# Fitting an antibody Fv to an extensin family protein

How can an antibody cover a surface that mixes nonpolar side chains, exposed backbone and charges of both signs? Burying a nonpolar group is usually favorable, but a polar group stripped of water needs a new partner. This site on an extensin family protein from Paroceanicella profunda presents all three features across its helices, strands and loops.

Target sequence: MICDDPRLSGQAVTQIVSAEPGCGIAQPVRVTEVSGVRLSRPITVNCRLASRLADWMEDSAVPAALSLGTELVSVDTVASYSCRPRNNRAGAKVSEHGRGNAVDIAAFNLANGRQVTVLEGWQSGRDRPFLAALHKRACGPFGTVLGPNSDRYHRNHFHLDIAEHSNGAYCR

Starting Fv: VH: QVQLQQPGAELVKPGASVKLSCKASGYNFKMHGMNWVKQRPGQGLEWIGNVFPHSGIANYNEKFKNKATLTVDTSSSTAYMQLSSLTSDDSAFYYCVRQGVARLEYWGQGTLVTVSA VL: EIVMTQAAPSVPVTPGESVSISCRSSKSLLDKYGDSILNWFLQRPGQSPQLLIYRASKRFSGVPDRFSGSGSETAFTLRTSRVEAEDVGVYYCMQSLQLPHTFGSGTKLELK

Modelled complex:
């Protein structure tokens, strides 16, 4: 148990310190599973992000699979901590990934052998409703929700971060 | 603590049907599939099928698709298995089992079904 | 349908000894994330089965650390060290990679 949250499996890791302003995590955790759902790659994040991911998993992603008569076995996590500008653009603000505040998810893996990828699933009449519901319900637990309708950089994954915005969650 | 409460025994006649119950407590009933497993006395285990309370969707072992019907009542946190057209081959213990992700975690104590004239 | 084979129907043991129980599957149980989806159960006399090991090597909550699982793909072993009287019963393996889930025939652990 990490972050005093029984839904989270993983371990506390050594503080990440960076000379780059906006990067680093004072008390990082390496998360491997959330509510029994495996992460394809462990993520390095802070506890606030980890707990919000657990909220969304438990309230949205897991029930969405149950509604299909199957289980969510794992999700494909493709980014977490990274100290770089947004979309790798020189001069851009450092992304929330640089503070351990973000996770990028590319796919959802079901026990019946079905994989729902963001890239192909967003274009699919069969899979779009599943992905659209998960995207919509991420708005709230996360302060920023980006996906295929947001810009060209997010066609193949959801970006979920806990940034606070003055006018409520930013969800595209 | 997870508990699955099953009646201890059912005595039924050949050709009849029986509806076995499994009352769950100690967890969120809608968040876990419920499985059913058959065991003839002194013999091995056979998976019958499962049902997901969230959706009511059931999946069956082909061997049992014309024998068993799996349902749930989420208001009472109870899973049911109806066995139809009973024969002596249906005499067995029947367990309900709450699943986790890709595993059978918590077992009821089983109901002994005896099919006798 | 995946066939699960436990070749030994029984294994005699003296309390305090270590014992291993084998299970083979007719197909690989490896999922696309590198885990073998194999479970082990103990059924004590007069009781329902209880889960011991999942994903081939993970102990379920409350299971003593003298139980361990190993193996991958098609060949699996359950080991219990320092056997106690309460470990007597029938051990079953089960695959939950695909439907229908299937069990081995069981291996009875008996005291000499």
């Amino acid at each position: 148990m990490i972050c005093d949250d029984p839904r989270l499996s993983g371990q506390a890791v050594t503080q990440i310190v960076s000379a780059e302003p906006g990067c680093g995590i004072a008390q990082p955790v390496r998360v491997t599973e959330v509510s029994g759902v495996r992460l394809s790659r462990p993520i390095t994040v802070n506890c606030r992000l980890a707990s919000r991911l657990a909220d969304w998993m438990e309230d949205s992603a897991v029930p969405a699979a149950l509604s299909l008569g199957t289980e969510l076995v794992s999700v494909d996590t493709v980014a977490s901590y990274s100290c770089r500008p947004r979309n790798n653009r020189a001069g851009a603000k450092v992304s929330e990934h640089g503070r351990g505040n973000a996770v990028d998810i590319a796919a959802f893996n079901l026990a019946n052998g079905r994989q729902v990828t963001v890239l192909e699933g967003w274009q699919s009449g069969r899979d779009r409703p599943f992905l659209a519901a998960l995207h919509k319900r991420a708005c709230g637990p996360f302060g920023t929700v980006l996906g295929p309708n947001s810009d060209r950089y997010h066609r193949n994954h959801f970006h979920l971060d806990i940034a606070e915005h003055s006018n409520g969650a930013y969800c595209r | 603590q997870v508990q699955l409460q099953q009646p201890g025994a059912e005595l039924v006649k050949p050709g009849a049907s029986v509806k076995l119950s499994c009352k769950a407590s100690g967890y969120n009933f809608k968040m876990h599939g419920m499985n059913w497993v058959k065991q003839r006395p002194g013999q091995g285990l056979e998976w019958i099928g499962n049902v997901f309370p969230h959706s009511g969707i059931a999946n069956y072992n082909e061997k049992f698709k014309n024998k068993a019907t799996l349902t749930v009542d989420t208001s009472s946190s109870t899973a049911y298995m109806q066995l139809s057209s009973l024969t002596s081959d249906d005499s067995a213990f029947y367990y309900c089992v709450r699943q986790g992700v890709a595993r059978l975690e918590y077992w009821g104590q089983g109901t002994l079904v005896t099919v006798s004239a | 349908e995946i066939v699960m084979t436990q070749a030994a129907p029984s294994v005699p043991v003296t309390p305090g000894e270590s014992v291993s129980i084998s299970c083979r599957s007719s197909k690989s149980l490896l999922d696309k994330y590198g885990d073998s989806i194999l479970n082990w159960f103990l059924q004590r006399p007069g009781q329902s089965p209880q889960l011991l090991i999942y994903r081939a090597s993970k102990r379920f909550s409350g299971v003593p650390d003298r139980f361990s699982g190993s193996g991958s793909e098609t060949a699996f072993t359950l080991r219990t060290s320092r056997v106690e009287a309460e470990d007597v019963g029938v051990y079953y393996c089960m695959q939950s990679l695909q439907l229908p889930h299937t069990f081995g025939s069981g291996t009875k652990l008996e005291l000499k």

Every structure and every effect on binding here is a computed prediction, not a measurement. Binder residues are marked VH or VL, and unmarked residues belong to the target. Numbering runs sequentially along each chain.

## VL R55N

Q: What follows from VL R55N in CDR-L2?

A: A large predicted loss. VL Arg55 forms a salt bridge with Glu33 and lies against Arg38 despite their like charges. The mutant has no reliable modelled pose, but short, neutral asparagine probably cannot replace that bridge. The starting design remains the current lead.

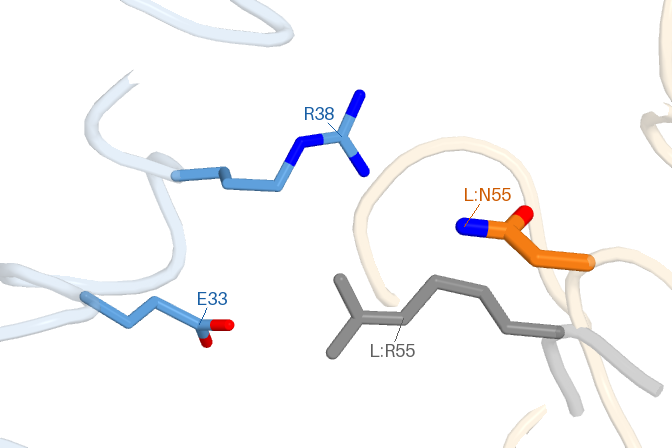
VL R55N near Glu33 and Arg38, with the old side chain gray, the new one orange and target residues blue. Each close-up shows one of several predicted models, with close polar atoms joined by dashes; a bond that most other predictions lack is treated as absent in the text.

## VH F52W, VL D35Q and VL I37W

Q: How do these changes in CDR-H2 and CDR-L1 fare together?

A: They bring a large predicted loss. VH Phe52 covers Leu66, Gly69 and Thr70, VL Asp35 pairs with Arg38, and VL Ile37 grazes that arginine. Crowding by the tryptophans or the missing charge could be responsible, though the mutant's placement is uncertain.

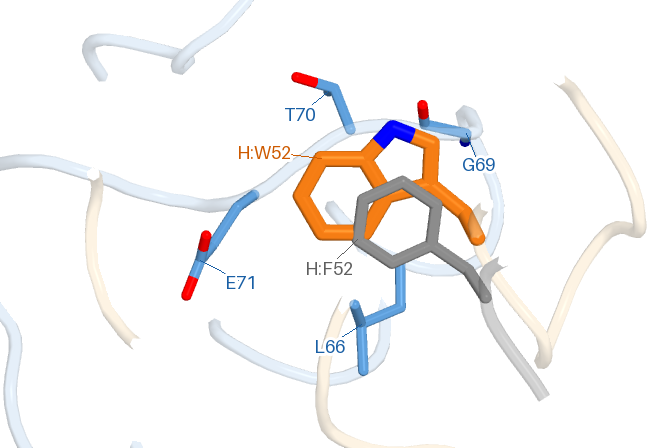
VH F52W beside Leu66, Gly69, Thr70 and Glu71.

## VH H54F, VH V101W and VL K32T

Q: What happens when VH H54F and VH V101W accompany VL K32T?

A: The result is a predicted loss. In the current lead, VH His54 hydrogen-bonds to Ser67, VH Val101 rests against Gly36 and Val73, and VL Lys32 hydrogen-bonds to Asn109. Tryptophan may be too bulky for the valine's space, but without a dependable pose the cause stays open.

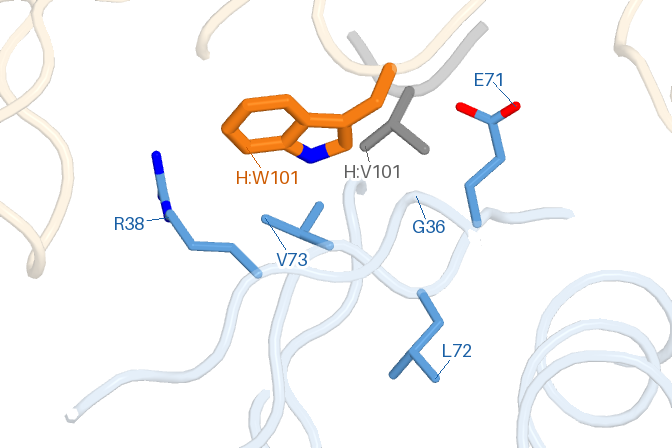
VH V101W among Gly36, Arg38, Glu71, Leu72 and Val73.

## VH K30Q, VH I57V and VL D35E

Q: What do these chemically modest changes add up to?

A: A large predicted loss. VH Lys30 only brushes Leu66, VH Ile57 sits against Leu68 and Gly69, and VL Asp35 pairs with Arg38. Altered side-chain lengths might disturb the fit, but the mutant cannot be placed reliably and no single change can be blamed.

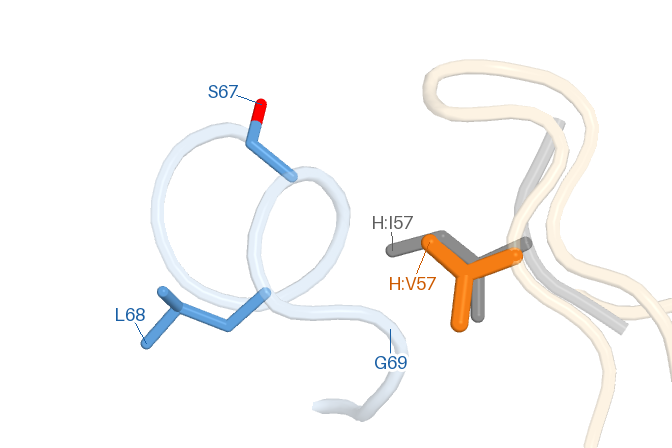
VH I57V next to Ser67, Leu68 and Gly69.

## VH M31F

Q: How does CDR-H1 respond to VH M31F?

A: This change alone causes a large predicted loss. VH Met31 lies against Val62 and Pro63. The new contacts are uncertain, but a rigid ring may fail to follow a surface that flexible methionine can adapt to.

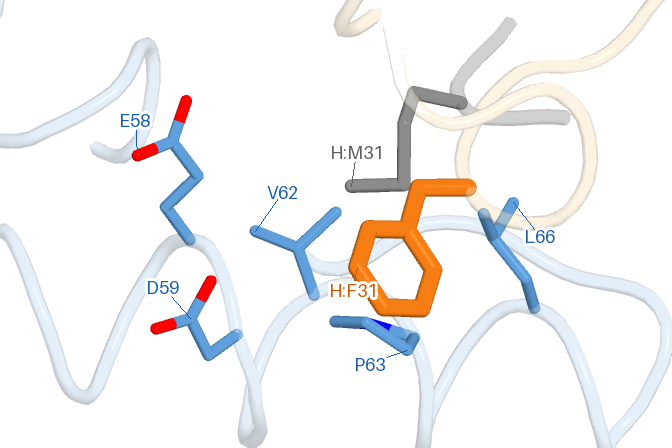
VH M31F near Glu58, Asp59, Val62, Pro63 and Leu66.

## VH I57L

Q: Does swapping isomers through VH I57L matter?

A: Yes, the predicted loss is large. VH Ile57 in CDR-H2 contacts Leu68 and Gly69, whereas the mutant finds no trustworthy pose. Leucine has the same size but branches farther from the backbone, so shape appears to matter here.

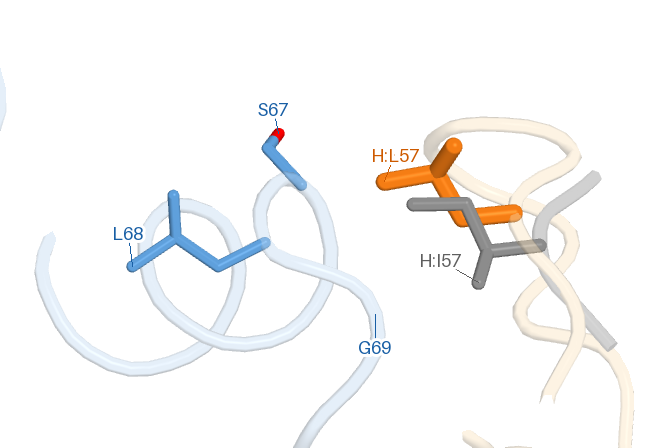
VH I57L alongside Ser67, Leu68 and Gly69.

## VL K32G and VL I37R

Q: What if these changes relocate a positive charge within CDR-L1?

A: A large predicted loss follows. Glycine removes the VL Lys32 side chain that meets Asn109, while arginine replaces VL Ile37 at the edge of Arg38. A looser loop and charge repulsion are both plausible, though the pose is too uncertain to tell.

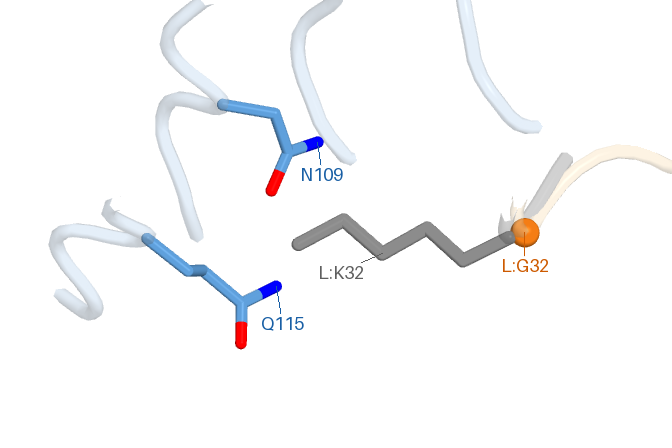
VL K32G, laid onto the earlier design's pose, near Asn109 and Gln115.

## VH H54I and VH G100R

Q: What comes of pairing VH H54I in CDR-H2 with VH G100R in CDR-H3?

A: A large predicted gain, making this mutant the current lead. VH Ile54 keeps histidine's contacts with Pro63 and Leu66 but gives up its hydrogen bond to Ser67. Where glycine only grazed Glu71, VH Arg100 hydrogen-bonds to the Ser35 backbone.

Nearby, Glu71 gains packing from VH Gln99 and a hydrogen bond from the VH Val101 backbone. Isoleucine may suit the nonpolar helical patch, and replacing glycine may steady CDR-H3, but their contributions cannot be separated.

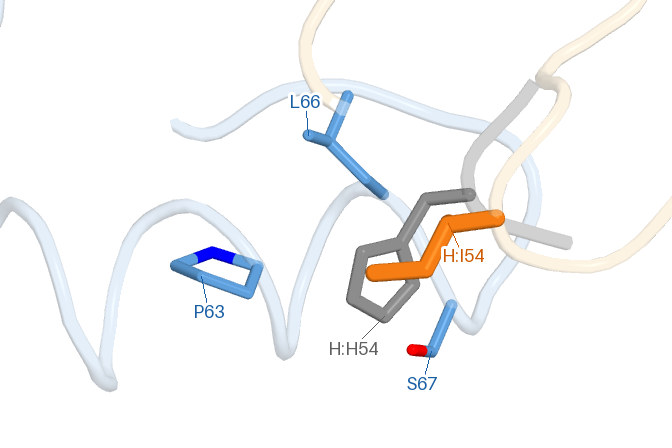
VH H54I beside Pro63, Leu66 and Ser67.

## VH A102T

Q: What does VH A102T do in CDR-H3?

A: It yields a predicted gain and joins the current lead. Alanine and threonine make the same backbone hydrogen bond to Glu71, so the contacts do not explain the difference.

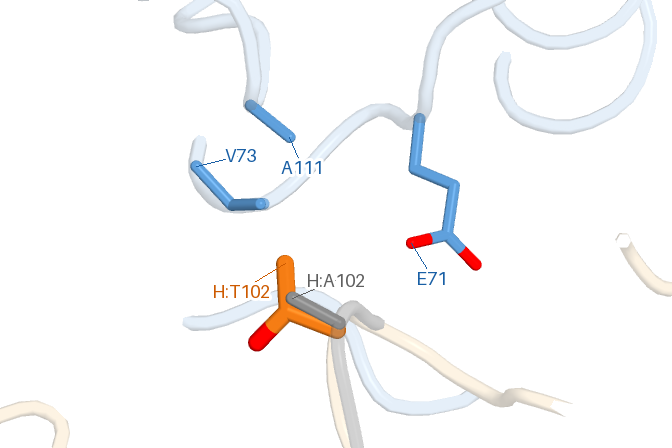
VH A102T near Glu71, Val73 and Ala111.

## VH S55D, VH N59Y and VL Y33F

Q: How does the current lead take changes at these polar positions?

A: The mutant shows a large predicted loss. Beforehand, VH Ser55 touches Ser67, VH Asn59 hydrogen-bonds to the Gly69 backbone, and VL Tyr33 hydrogen-bonds to Ser74, Asp76 and Asn109. Added charge, added bulk or the missing tyrosine hydroxyl could each contribute, and no reliable pose distinguishes them.

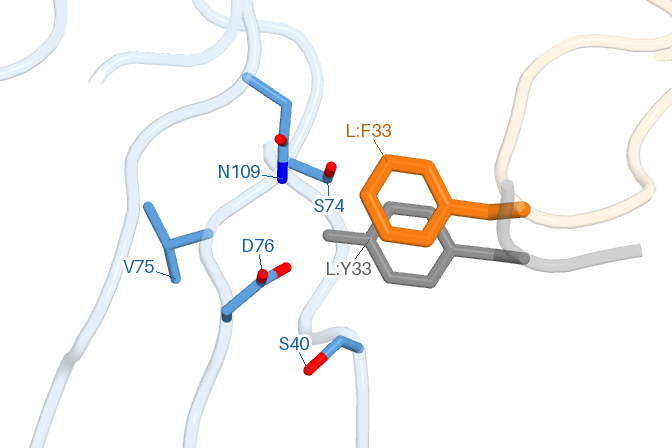
VL Y33F facing Ser40, Ser74, Val75, Asp76 and Asn109.

## VH A58T, VH R100F and VL Y33I

Q: What is the joint effect of these changes in CDR-H2, CDR-H3 and CDR-L1?

A: A predicted gain, and all three are carried forward. VL Ile33 gives up tyrosine's hydrogen bonds, stays against Ser40 and Ser74, and adds contact with Arg38. VH Phe100 rests on Gly36, replacing an arginine that by now only skims the target. Neither residue at VH position 58 makes steady contact.

VL Lys32 also loses a salt bridge with Asp76 and meets Gln115, while VL Asp35 packs against Arg38. Closer packing may outweigh the lost polar bonds, although no change is isolated.

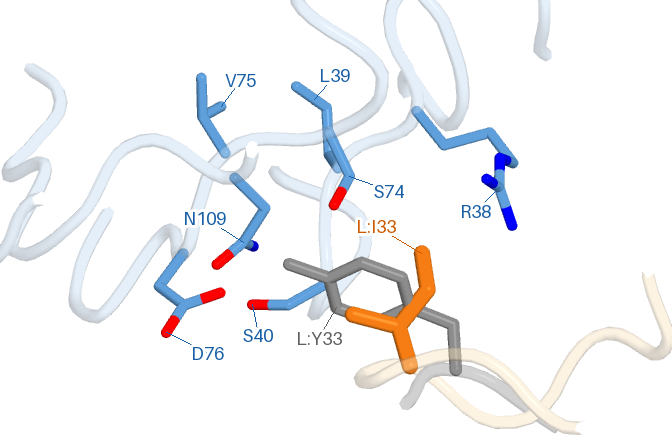
VL Y33I among Arg38, Ser40, Ser74, Asp76 and Asn109.

## VH F52T and VL D35Q

Q: Where does a mutant with VH F52T and VL D35Q stand?

A: It suffers a large predicted loss. VH Thr52 still reaches Leu66 and Gly69 but lacks the ring's contacts with Thr70 and Glu71. VL Gln35 offers Arg38 a hydrogen bond in place of a salt bridge.

Although VH Ser55 gains a hydrogen bond to the Leu66 backbone, VH Ile54 leaves Pro63 and VH Thr102 loses its bond to Glu71. Reduced coverage, weaker charge pairing or both may loosen the interface.

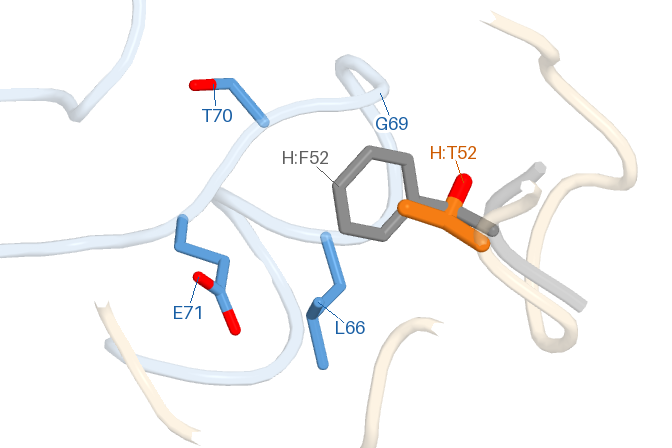
VH F52T next to Leu66, Gly69, Thr70 and Glu71.

## VH I54T and VL D31Q

Q: What happens when these changes introduce neutral polar side chains?

A: They produce a predicted loss. VH Thr54 merely brushes Leu66 and Ser67, whereas isoleucine sits against Pro63 and Leu66. VL Gln31 loses aspartate's salt bridge with Arg38 and only grazes Val73. Packing of VL Lys32 against Gln115 and of VL Asp35 against Arg38 also disappears. Either change could account for the outcome.

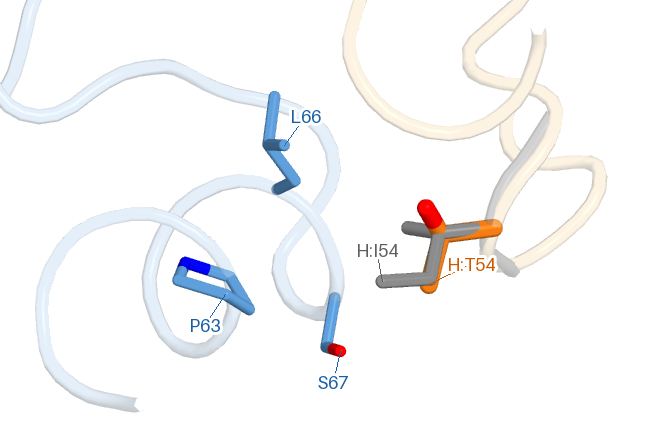
VH I54T near Pro63, Leu66 and Ser67.

## VL D35E

Q: How does VL D35E behave on its own?

A: Predicted binding is about the same, and the current lead keeps aspartate. Glutamate retains the salt bridge with Arg38 without the packing, suggesting that charge matters more than length in this background.

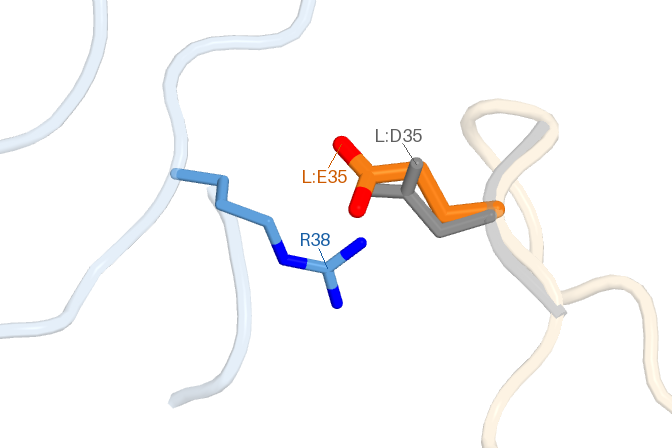
VL D35E beside Arg38.

## VH F100S

Q: What does exchanging a ring for a hydroxyl through VH F100S do?

A: The prediction hardly moves, and phenylalanine stays. VH Ser100 only skims Glu71, and both this position and VH Val101 lose contact with Gly36. The ring therefore seems dispensable.

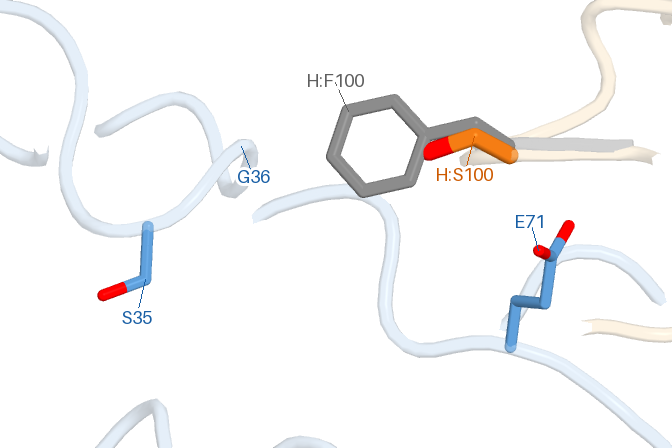
VH F100S near Ser35, Gly36 and Glu71.

## VH S55D and VH F100H

Q: What results from combining VH S55D with VH F100H?

A: A predicted loss, so the current lead stands. VH Asp55 keeps serine's contact with Ser67 and adds a hydrogen bond. VH His100 trades packing against Gly36 for a hydrogen bond to the Ser35 backbone. These contacts do not readily explain the loss, though partly burying aspartate's charge may cost more than its bond repays.

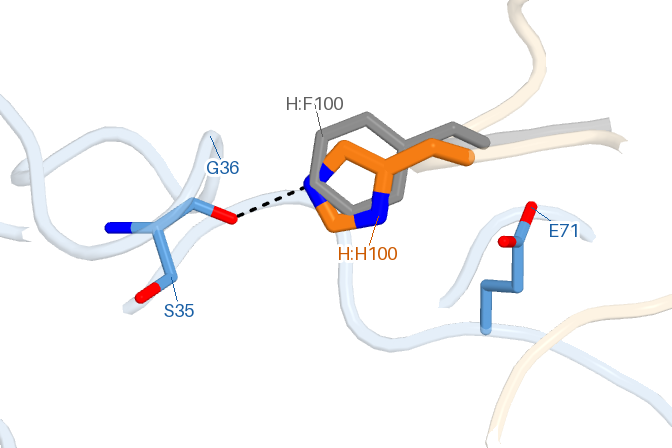
VH F100H alongside Ser35, Gly36 and Glu71.

## What this target wants from a binder

The best design carries VH H54I, A58T, G100F and A102T with VL Y33I. It shows a large predicted gain over the start, and its interface is modelled with confidence.

Final Fv: VH: QVQLQQPGAELVKPGASVKLSCKASGYNFKMHGMNWVKQRPGQGLEWIGNVFPISGITNYNEKFKNKATLTVDTSSSTAYMQLSSLTSDDSAFYYCVRQFVTRLEYWGQGTLVTVSA VL: EIVMTQAAPSVPVTPGESVSISCRSSKSLLDKIGDSILNWFLQRPGQSPQLLIYRASKRFSGVPDRFSGSGSETAFTLRTSRVEAEDVGVYYCMQSLQLPHTFGSGTKLELK

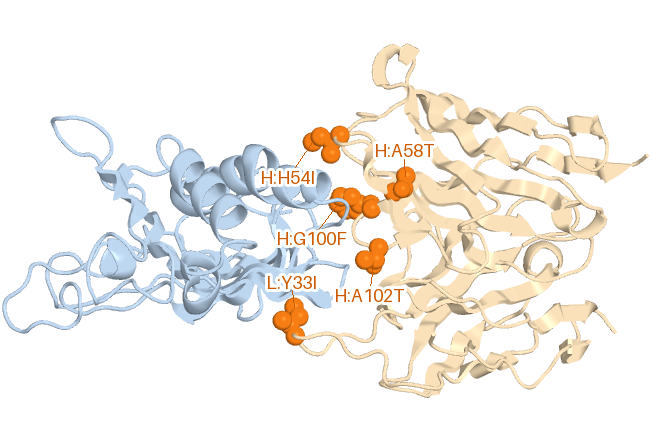
The final complex, with the target pale blue, the binder pale orange and side chains that differ from the start as orange spheres.

Along the stretch from Pro63 to Thr70, the predictions favor nonpolar side chains of particular shapes: aromatic VH Phe52 and branched VH Ile54 and VH Ile57, with VH Asn59 bonding to the Gly69 backbone. In the favored design, CDR-H3 holds Glu71 through VH Gln99 and the backbones of VH Val101 and VH Thr102. VH position 100 accepts phenylalanine or serine about equally.

Around Arg38, the predictions favor acids at VL positions 31 and 35, with VL Ile33 packed alongside and VL Arg55 pairing with Glu33.

They disfavor VL R55N, VH M31F and VH I57L individually. With less certainty, because the changes come in combinations, they also argue against neutralizing the CDR-L1 acids, placing threonine at VH position 52 or 54, placing aspartate at VH position 55, and adding tryptophans at the interface.